# Side-chain swaps in an antibody Fv against NapD

The target was the bacterial chaperone NapD: MPIGGFVINIDPTSKEKVLQELEKLEGVEIYGSDSKGNIVAVIDSETSEEMESSVEKISAINGVLTVGLTYLHAEDEVEKI

The starting Fv, with heavy (HC) and light (LC) chains each numbered sequentially, was: VH: QVQLQQSRAELARPGASVKMSCKASGYTFTKIGMQWVKQRPGQALEWIGYIDPKDGSTKNNQKFKDKATLTADKSSSTAYMQLSSLTSDDSAVYYCARYLPPLDYWGQGTTLTVSS VL: DIVLTQSPAILSVTPGDSVSLSCRASQSISGNLHWYQQRSHESPRLLITYASILMSGIPSRFSGNGSGTDFTLNINSVETEDFGMYFCQQSYSLSLTFGGGTKLEIK

Predicted starting complex, target first:
């Protein structure tokens, strides 16, 4: 059951709308944001396929520019710990 | 809601060992690593080490390699830290903290006093 | 180990003042710097992650900036509950390390 940390870069003018769409996604928790269009989120999934699906859904939200992995706990990869 | 509940204050003699606990609730214990941090009065925080509760693997700060032993019990959702060969330098507050993404939730701390 | 040097060690201010706290890394850590507040008799509280990202529930008077080696925590219009210790922490490499702290105290 993978869990990963992500930085979601967005068009800053779309922040409220993007946050609203993110709240609709199961397994996605918002940890914080800044004024420059960065959002830190955690995605908690049952399978790697579900995590990939969540990332695809986030990437499709109008206003999302990139979705970048910062941390993955799945025993095969732990970035910068 | 995520909570890390630490064991109560310890008083020990030089040369003894102590084992303190950190009980997690409000999340799946085995999915997120547990960190341990030392704080002496008036001094900076020091990272002791990390344990992956799923398989018990650890990564320790080299400074604490022979001082601190980290373990976890999946059935009770509890992480443990044992400090050995205690000296007065080990007198401190010790925190457990959850790492996701940085140290987002902290226990209340366990105070250890080592006195002759 | 990556050394984080915080300055000043003590910052004495009156509520309502705006302040900046510095954290300098001994090598580039990109944006892998995090800020914590510790009030008297409390555990540390995460304020800012990845140099600039404000954690949910933290007041907007807090902000952070920097990348590479030089990082700043800003507090606009200090409130009485803001007095205490502030620490930076890097997660670029193991071992994780913390700065020595800045004490924010009432003048």
């Amino acid at each position: 059951m993978p869990i990963g940390g992500f930085v979601i870069n967005i068009d800053p003018t779309s922040k409220e709308k993007v946050l609203q769409e993110l709240e609709k996604l199961e397994g996605v928790e918002i940890y914080g944001s800044d004024s420059k269009g960065n959002i830190v989120a955690v995605i908690d999934s049952e399978t790697s396929e579900e995590m990939e699906s969540s990332v695809e859904k986030i990437s499709a939200i109008n206003g999302v520019l990139t979705v970048g992995l910062t941390y993955l706990h799945a025993e095969d990869e732990v970035e910068k710990i | 809601q995520v909570q890390l509940q630490q064991s109560r204050a310890e008083l020990a003699r030089p040369g003894a060992s102590v084992k303190m606990s950190c009980k997690a609730s409000g999340y799946t214990f085995t999915k997120i690593g547990m960190q341990w941090v030392k704080q002496r009065p008036g001094q900076a925080l020091e990272w002791i080490g990390y344990i992956d509760p799923k398989d018990g693997s650890t990564k320790n700060n080299q400074k604490f390699k022979d001082k601190a032993t980290l373990t976890a019990d999946k059935s009770s959702s509890t992480a443990y830290m044992q400090l050995s060969s205690l000296t007065s330098d080990d007198s401190a507050v010790y925190y457990c903290a959850r790492y996701l993404p940085p140290l987002d939730y902290w226990g209340q701390g366990t105070t250890l006093t080592v006195s002759s | 180990d990556i050394v984080l040097t915080q300055s000043p060690a003590i910052l004495s201010v009156t509520p309502g003042d705006s302040v900046s706290l510095s954290c300098r890394a001994s090598q580039s850590i990109s944006g892998n710097l995090h800020w914590y507040q510790q009030r008297s008799h409390e555990s540390p509280r995460l304020l800012i992650t990845y140099a600039s990202i404000l954690m949910s529930g933290i007041p907007s008077r807090f902000s952070g900036n920097g990348s590479g080696t030089d990082f700043t925590l800003n507090i606009n219009s200090v409130e009485t509950e803001d007095f205490g210790m502030y620490f930076c922490q890097q997660s670029y490499s193991l071992s994780l390390t913390f700065g020595g702290g800045t004490k924010l105290e009432i003048k």

Every structure and binding outcome here came from computational prediction, and none was measured.

## CDR-L2 and the heavy-chain loops

The first mutant carried LC p.Ser52Thr, at a CDR-L2 serine that hydrogen-bonded to NapD Asp34. Predicted affinity was higher. Threonine kept the bond and also packed against Asp34, while LC Thr49 gained contact with NapD Val40. The extra methyl probably added surface without sacrificing the hydroxyl. This became the template, the best design so far and the base for further swaps.

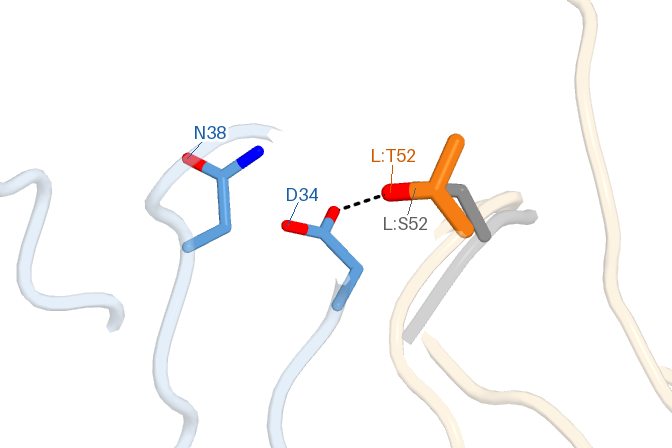
LC p.Ser52Thr near NapD Asp34 and Asn38, with the old side chain gray, the new one orange and target residues blue. Here and below, any dashes link polar atoms that lie close in one sampled model; the description keeps to bonds found in a majority of the models.

HC p.Tyr99Arg replaced a CDR-H3 ring that rested on NapD Tyr71. The modelled interface deteriorated sharply, and the Fv could not be placed reliably. A flexible, charged chain may have been a poor substitute for an aromatic ring here.

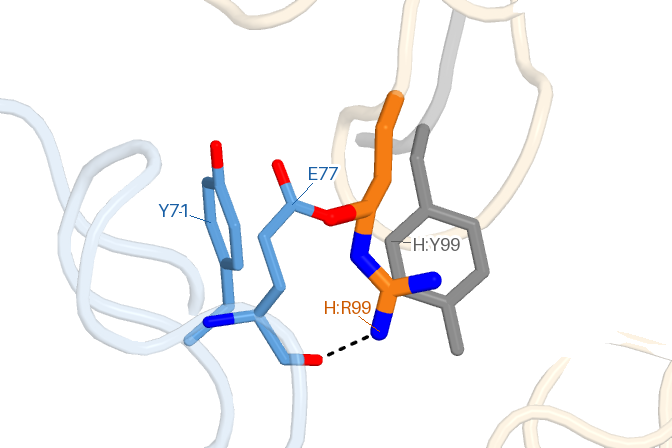
HC p.Tyr99Arg with NapD Tyr71 and Glu77.

The same HC p.Tyr99Arg was then combined with HC p.Lys31Arg and LC p.Tyr50Phe. HC Lys31, in CDR-H1, packed on NapD Met1 and Asp44, formed a salt bridge with Asp44 and made a backbone hydrogen bond to His73. LC Tyr50 lay against NapD Val7 and Thr70. This mutant was far inferior by the score and had no dependable pose. Since HC Arg99 alone had done likewise, little could be learned about the other swaps.

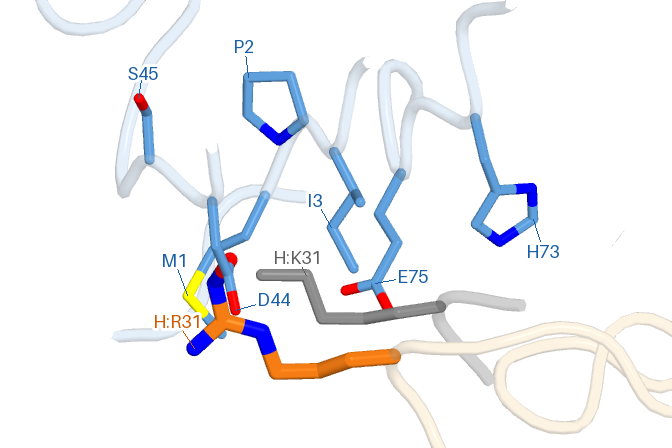
HC p.Lys31Arg with NapD residues including Met1, Asp44 and His73.

## CDR-H3 and the surrounding loops

Next came HC p.Leu100Pro, LC p.Ile29Val and the reversion LC p.Thr52Ser. HC Leu100 packed on NapD Ile3, Val42 and Tyr71, LC Ile29 had no consistent target contact, and LC Thr52 held NapD Asp34. Together they were predicted to boost binding greatly, and all three entered the template.

The pose shifted. HC Pro100 retained only NapD Tyr71, LC Val29 made no lasting contact, and LC Ser52 both bonded to and packed on NapD Asp34. HC Pro102 now met NapD Tyr31 and Val40, and HC Lys54 met His73. HC Arg98 and Pro101 let go of NapD Tyr31, and HC Tyr99 left Tyr71. Proline restricts the backbone and may have reshaped CDR-H3 for a better fit, although no swap was isolated here.

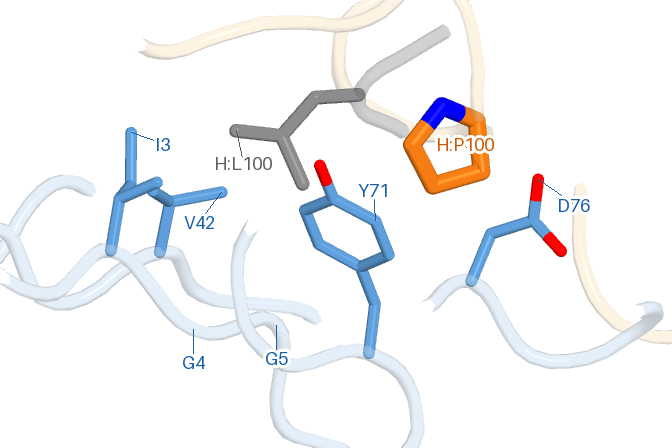
HC p.Leu100Pro with NapD residues including Ile3, Val42 and Tyr71.

HC p.Lys31Arg and LC p.Ser52Arg altered the partners of two NapD aspartates, Asp44 and Asp34 respectively. Predicted affinity was much lower, with no trustworthy placement. Arginine can pair with aspartate, but its bulk may not have suited one or both sites.

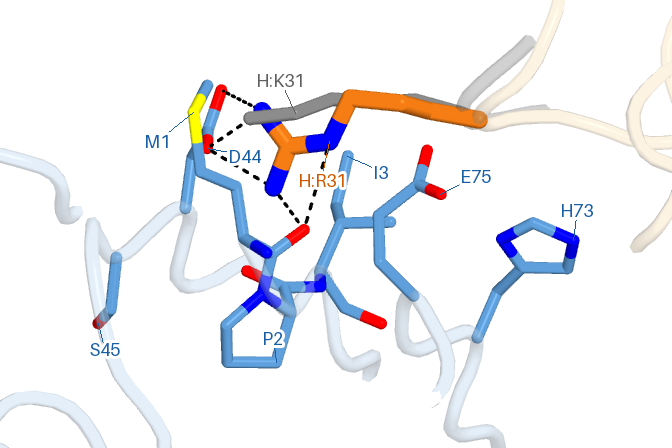
HC p.Lys31Arg beside NapD Met1, Ile3, Asp44 and His73.

HC p.Pro101Phe changed a residue that no longer touched the target consistently. The swap was expected to hurt. The new ring only grazed NapD Tyr71. HC Lys31 lost its packing on NapD Asp44 and gained a hydrogen bond to the Met1 backbone, and both it and HC Ile32 picked up NapD Ile3. The proline may have mattered for loop shape more than for contact.

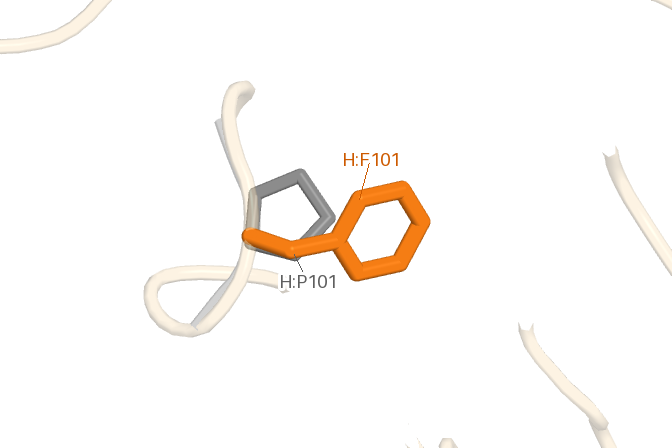
HC p.Pro101Phe, with no target residue close enough to draw.

Another mutant combined LC p.Leu54Met, p.Tyr92Ile and p.Ser93Arg. LC Leu54 shared a backbone hydrogen bond with NapD Ser33. In CDR-L3, Tyr92 brushed NapD Ile81 and Ser93 had no regular partner. The modelled interface deteriorated. The pose moved, but LC Met54 kept the backbone bond, and neither new CDR-L3 residue engaged the target. The contacts did not explain the decline.

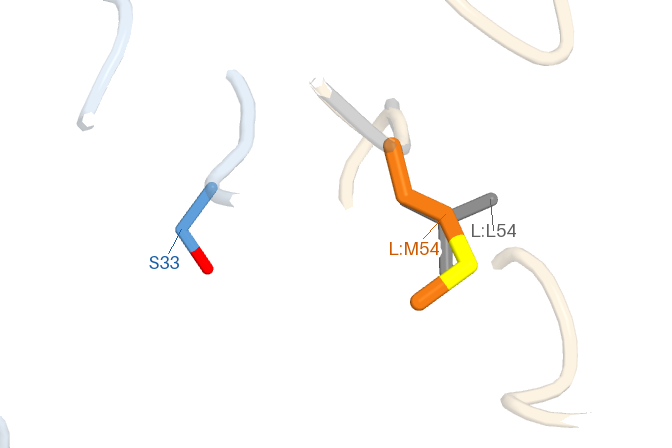
LC p.Leu54Met next to NapD Ser33.

HC p.Tyr99Glu removed a tyrosine that had no stable target contact in this template. It was predicted to diminish binding severely, and no convincing complex emerged. With both charges faring badly here, the ring may have been supporting CDR-H3 itself.

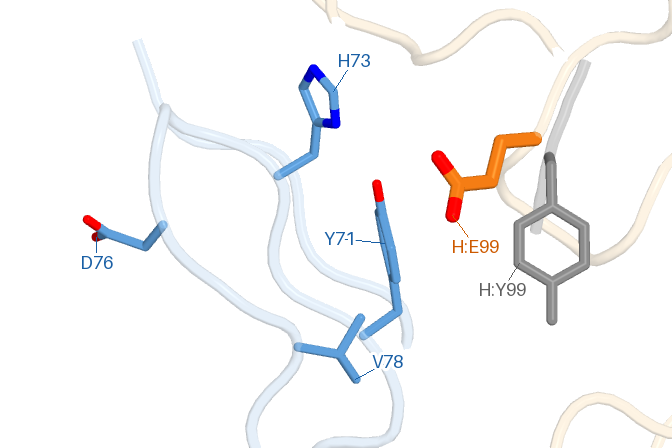
HC p.Tyr99Glu with NapD Tyr71, His73, Asp76 and Val78.

HC p.Pro100His put an imidazole where proline lay against NapD Tyr71. By the score it was far inferior, and its pose was uncertain. Histidine is larger and more polar and frees the backbone, any of which might have unsettled the loop.

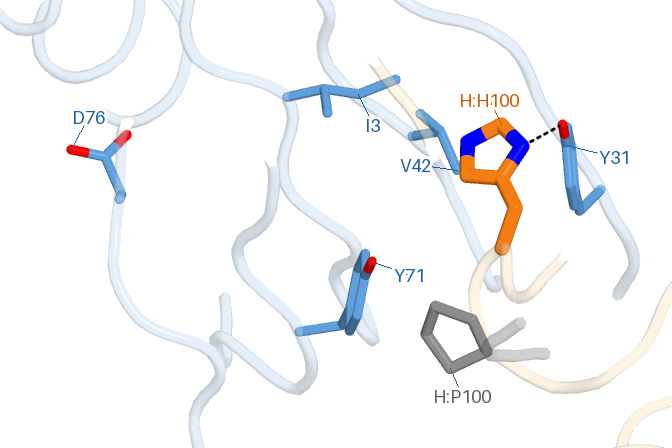
HC p.Pro100His with NapD residues including Tyr31, Val42 and Tyr71.

HC p.Pro100Ala put a small nonpolar residue at that same NapD Tyr71 contact. Predicted affinity was again much lower, without a reliable pose, so excess size could not be the whole explanation. Leucine had supported a complex earlier, suggesting that the site needed substantial nonpolar packing, which proline supplied along with rigidity.

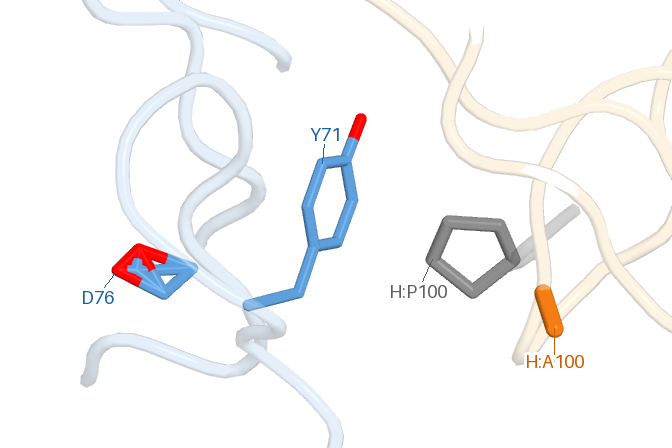
HC p.Pro100Ala with NapD Tyr71 and Asp76.

## CDR-H1 and the light-chain loops

HC p.Lys31Leu was paired with LC p.Leu94Ile. The lysine packed on NapD Met1 and formed the Asp44 salt bridge, whereas the CDR-L3 leucine had no steady partner. The pair was expected to hurt badly, and the model found no settled arrangement. Loss of the salt bridge was a plausible cause, though the LC swap could have contributed.

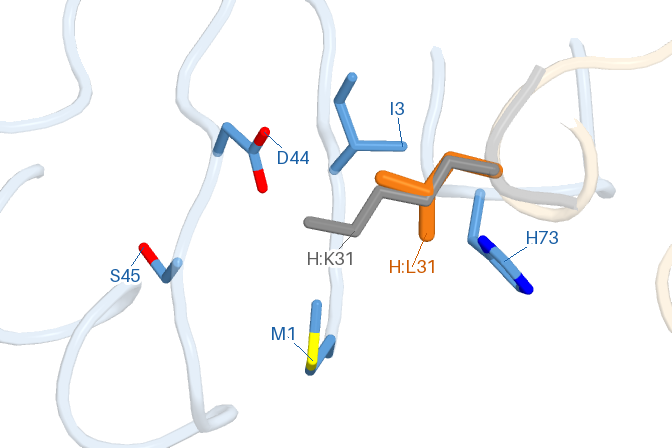
HC p.Lys31Leu laid onto the template's pose, near NapD Met1, Asp44 and His73.

LC p.Ser52Leu, p.Tyr92Arg and p.Leu94Ile followed. LC Ser52 bonded to NapD Asp34, LC Tyr92 skimmed Ile81, and LC Leu94 made no regular contact. The modelled interface deteriorated drastically, leaving no credible pose. Leucine cannot offer a side-chain hydrogen bond to aspartate, which may have mattered, but three swaps shared the result.

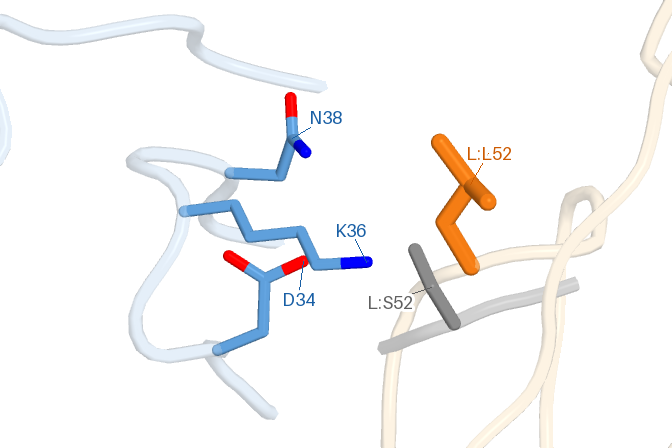
LC p.Ser52Leu with NapD Asp34, Lys36 and Asn38.

LC p.Ser52Thr returned alongside LC p.Ser56Leu. The first serine held NapD Asp34, and the second hydrogen-bonded to the backbone of NapD Tyr31 through both its main chain and its side chain. This mutant was superior by the score and became the template. LC Thr52 preserved the Asp34 contacts. LC Leu56 kept the main-chain bond and traded the hydroxyl's bond for packing on NapD Tyr31. That nonpolar contact may have helped, but threonine had been beneficial alone earlier, so leucine's share remained unknown.

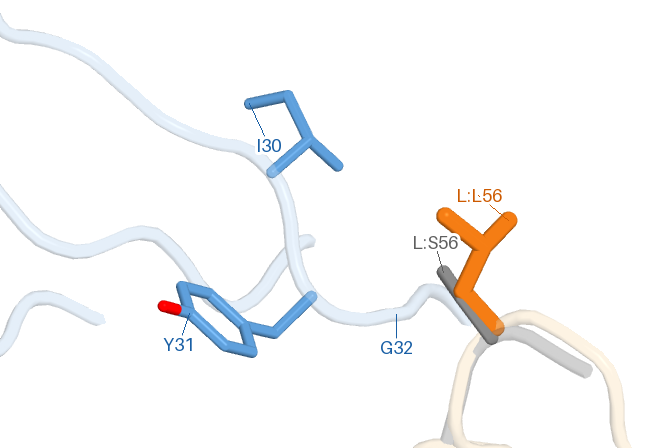
LC p.Ser56Leu with NapD Ile30, Tyr31 and Gly32.

LC p.Thr52Lys and p.Tyr92Gln changed the partner of NapD Asp34 and a residue by then without consistent contact. Predicted affinity was far lower. LC Lys52 scarcely reached Asp34 and the hydrogen bond disappeared, while LC Gln92 found no partner. Despite its complementary charge, lysine was probably too long for a spot that suited a short hydroxyl side chain.

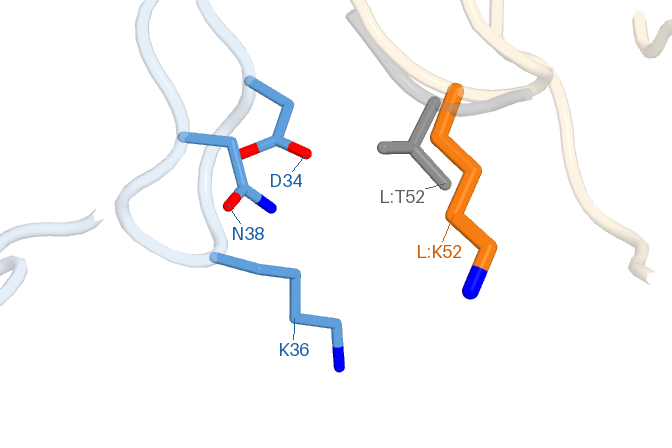
LC p.Thr52Lys with NapD Asp34, Lys36 and Asn38.

HC p.Lys31Gly and LC p.Thr52Glu replaced the lysine contacting NapD Met1, Asp44 and His73 and the threonine bonded to Asp34. They were predicted to diminish binding greatly, and the Fv had no well-defined position. Glycine could form no salt bridge and glutamate likely repelled NapD Asp34, so either might have sufficed.

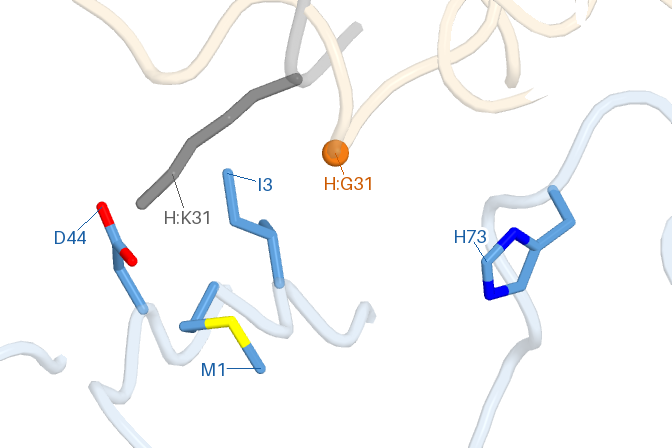
HC p.Lys31Gly with NapD Met1, Ile3, Asp44 and His73.

## The nonpolar patch around NapD Val40

HC p.Pro102Phe came with LC p.Ile53Met. The proline packed on NapD Tyr31, Val40 and Val42, and the isoleucine nestled among NapD Val7, Gly32, Ser33, Asn38 and Val40. The combination was expected to hurt substantially and gave no reliable complex. Both replacements were hydrophobic, so shape or backbone preference was the likelier problem.

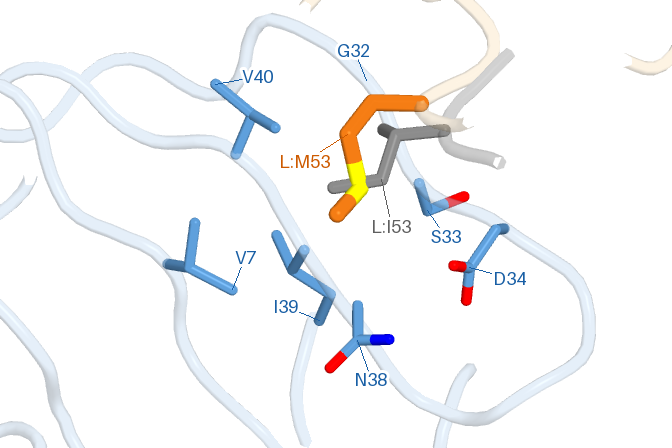
LC p.Ile53Met with NapD residues including Val7, Ser33, Asn38 and Val40.

HC p.Tyr99Phe, p.Pro102Ala and p.Leu103Tyr were made together in CDR-H3. HC Tyr99 lightly touched NapD Ile81, HC Pro102 covered Tyr31, Val40 and Val42, and HC Leu103 covered Tyr31, Val42 and Tyr71. The modelled interface deteriorated severely, and its geometry was left unresolved. Shrinking one packing residue while enlarging its neighbor may have spoiled the fit, though no single swap could be blamed.

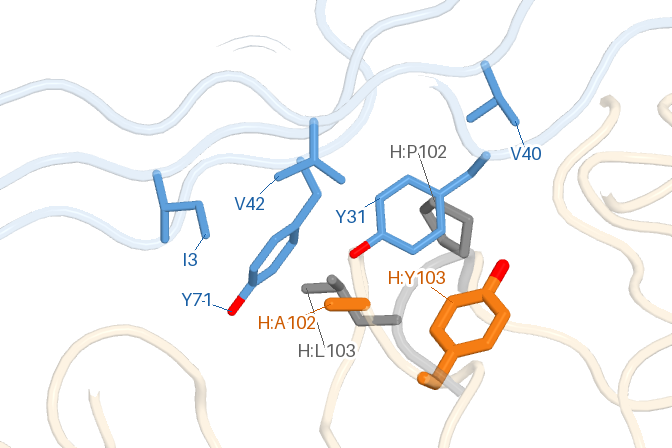
HC p.Leu103Tyr and p.Pro102Ala with NapD Ile3, Tyr31, Val40, Val42 and Tyr71.

## The assembled interface

The best design overall carried HC p.Leu100Pro with LC p.Ile29Val, p.Ser52Thr and p.Ser56Leu. It was far superior to the start by the score, and its interface was predicted with confidence.

Its sequence was: VH: QVQLQQSRAELARPGASVKMSCKASGYTFTKIGMQWVKQRPGQALEWIGYIDPKDGSTKNNQKFKDKATLTADKSSSTAYMQLSSLTSDDSAVYYCARYPPPLDYWGQGTTLTVSS VL: DIVLTQSPAILSVTPGDSVSLSCRASQSVSGNLHWYQQRSHESPRLLITYATILMLGIPSRFSGNGSGTDFTLNINSVETEDFGMYFCQQSYSLSLTFGGGTKLEIK

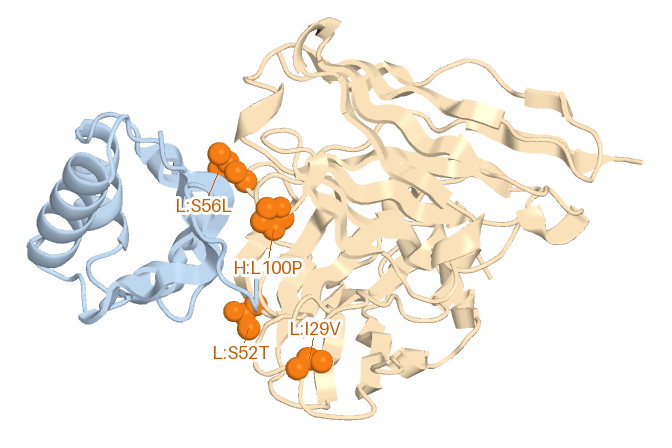
The final complex, with NapD pale blue, the Fv pale orange and side chains differing from the start as orange spheres.

## What NapD wanted from a binder

The predictions favored compact nonpolar side chains on the NapD strands carrying Tyr31, Val40, Val42 and Tyr71. HC Pro100, Pro102 and Leu103 supplied these, with LC Tyr50, Ile53, Met55 and Leu56 extending the packing. LC Leu54 and Leu56 also fastened CDR-L2 to NapD Ser33 and Tyr31 through backbone hydrogen bonds.

Among polar contacts, the models preferred a short hydroxyl side chain at LC 52 for NapD Asp34, with threonine ahead of serine. They also favored keeping HC Lys31 for NapD Asp44, although it was never swapped alone. HC Asp52 and Lys54, both untested, held NapD His73.

The clearest things to avoid, by these predictions, were charge at HC 99, histidine or alanine at HC 100, and phenylalanine at HC 101. Larger or charged residues at LC 52 and replacements at HC 102, HC 103 or LC 53 also looked unfavorable, but were seen only in combinations.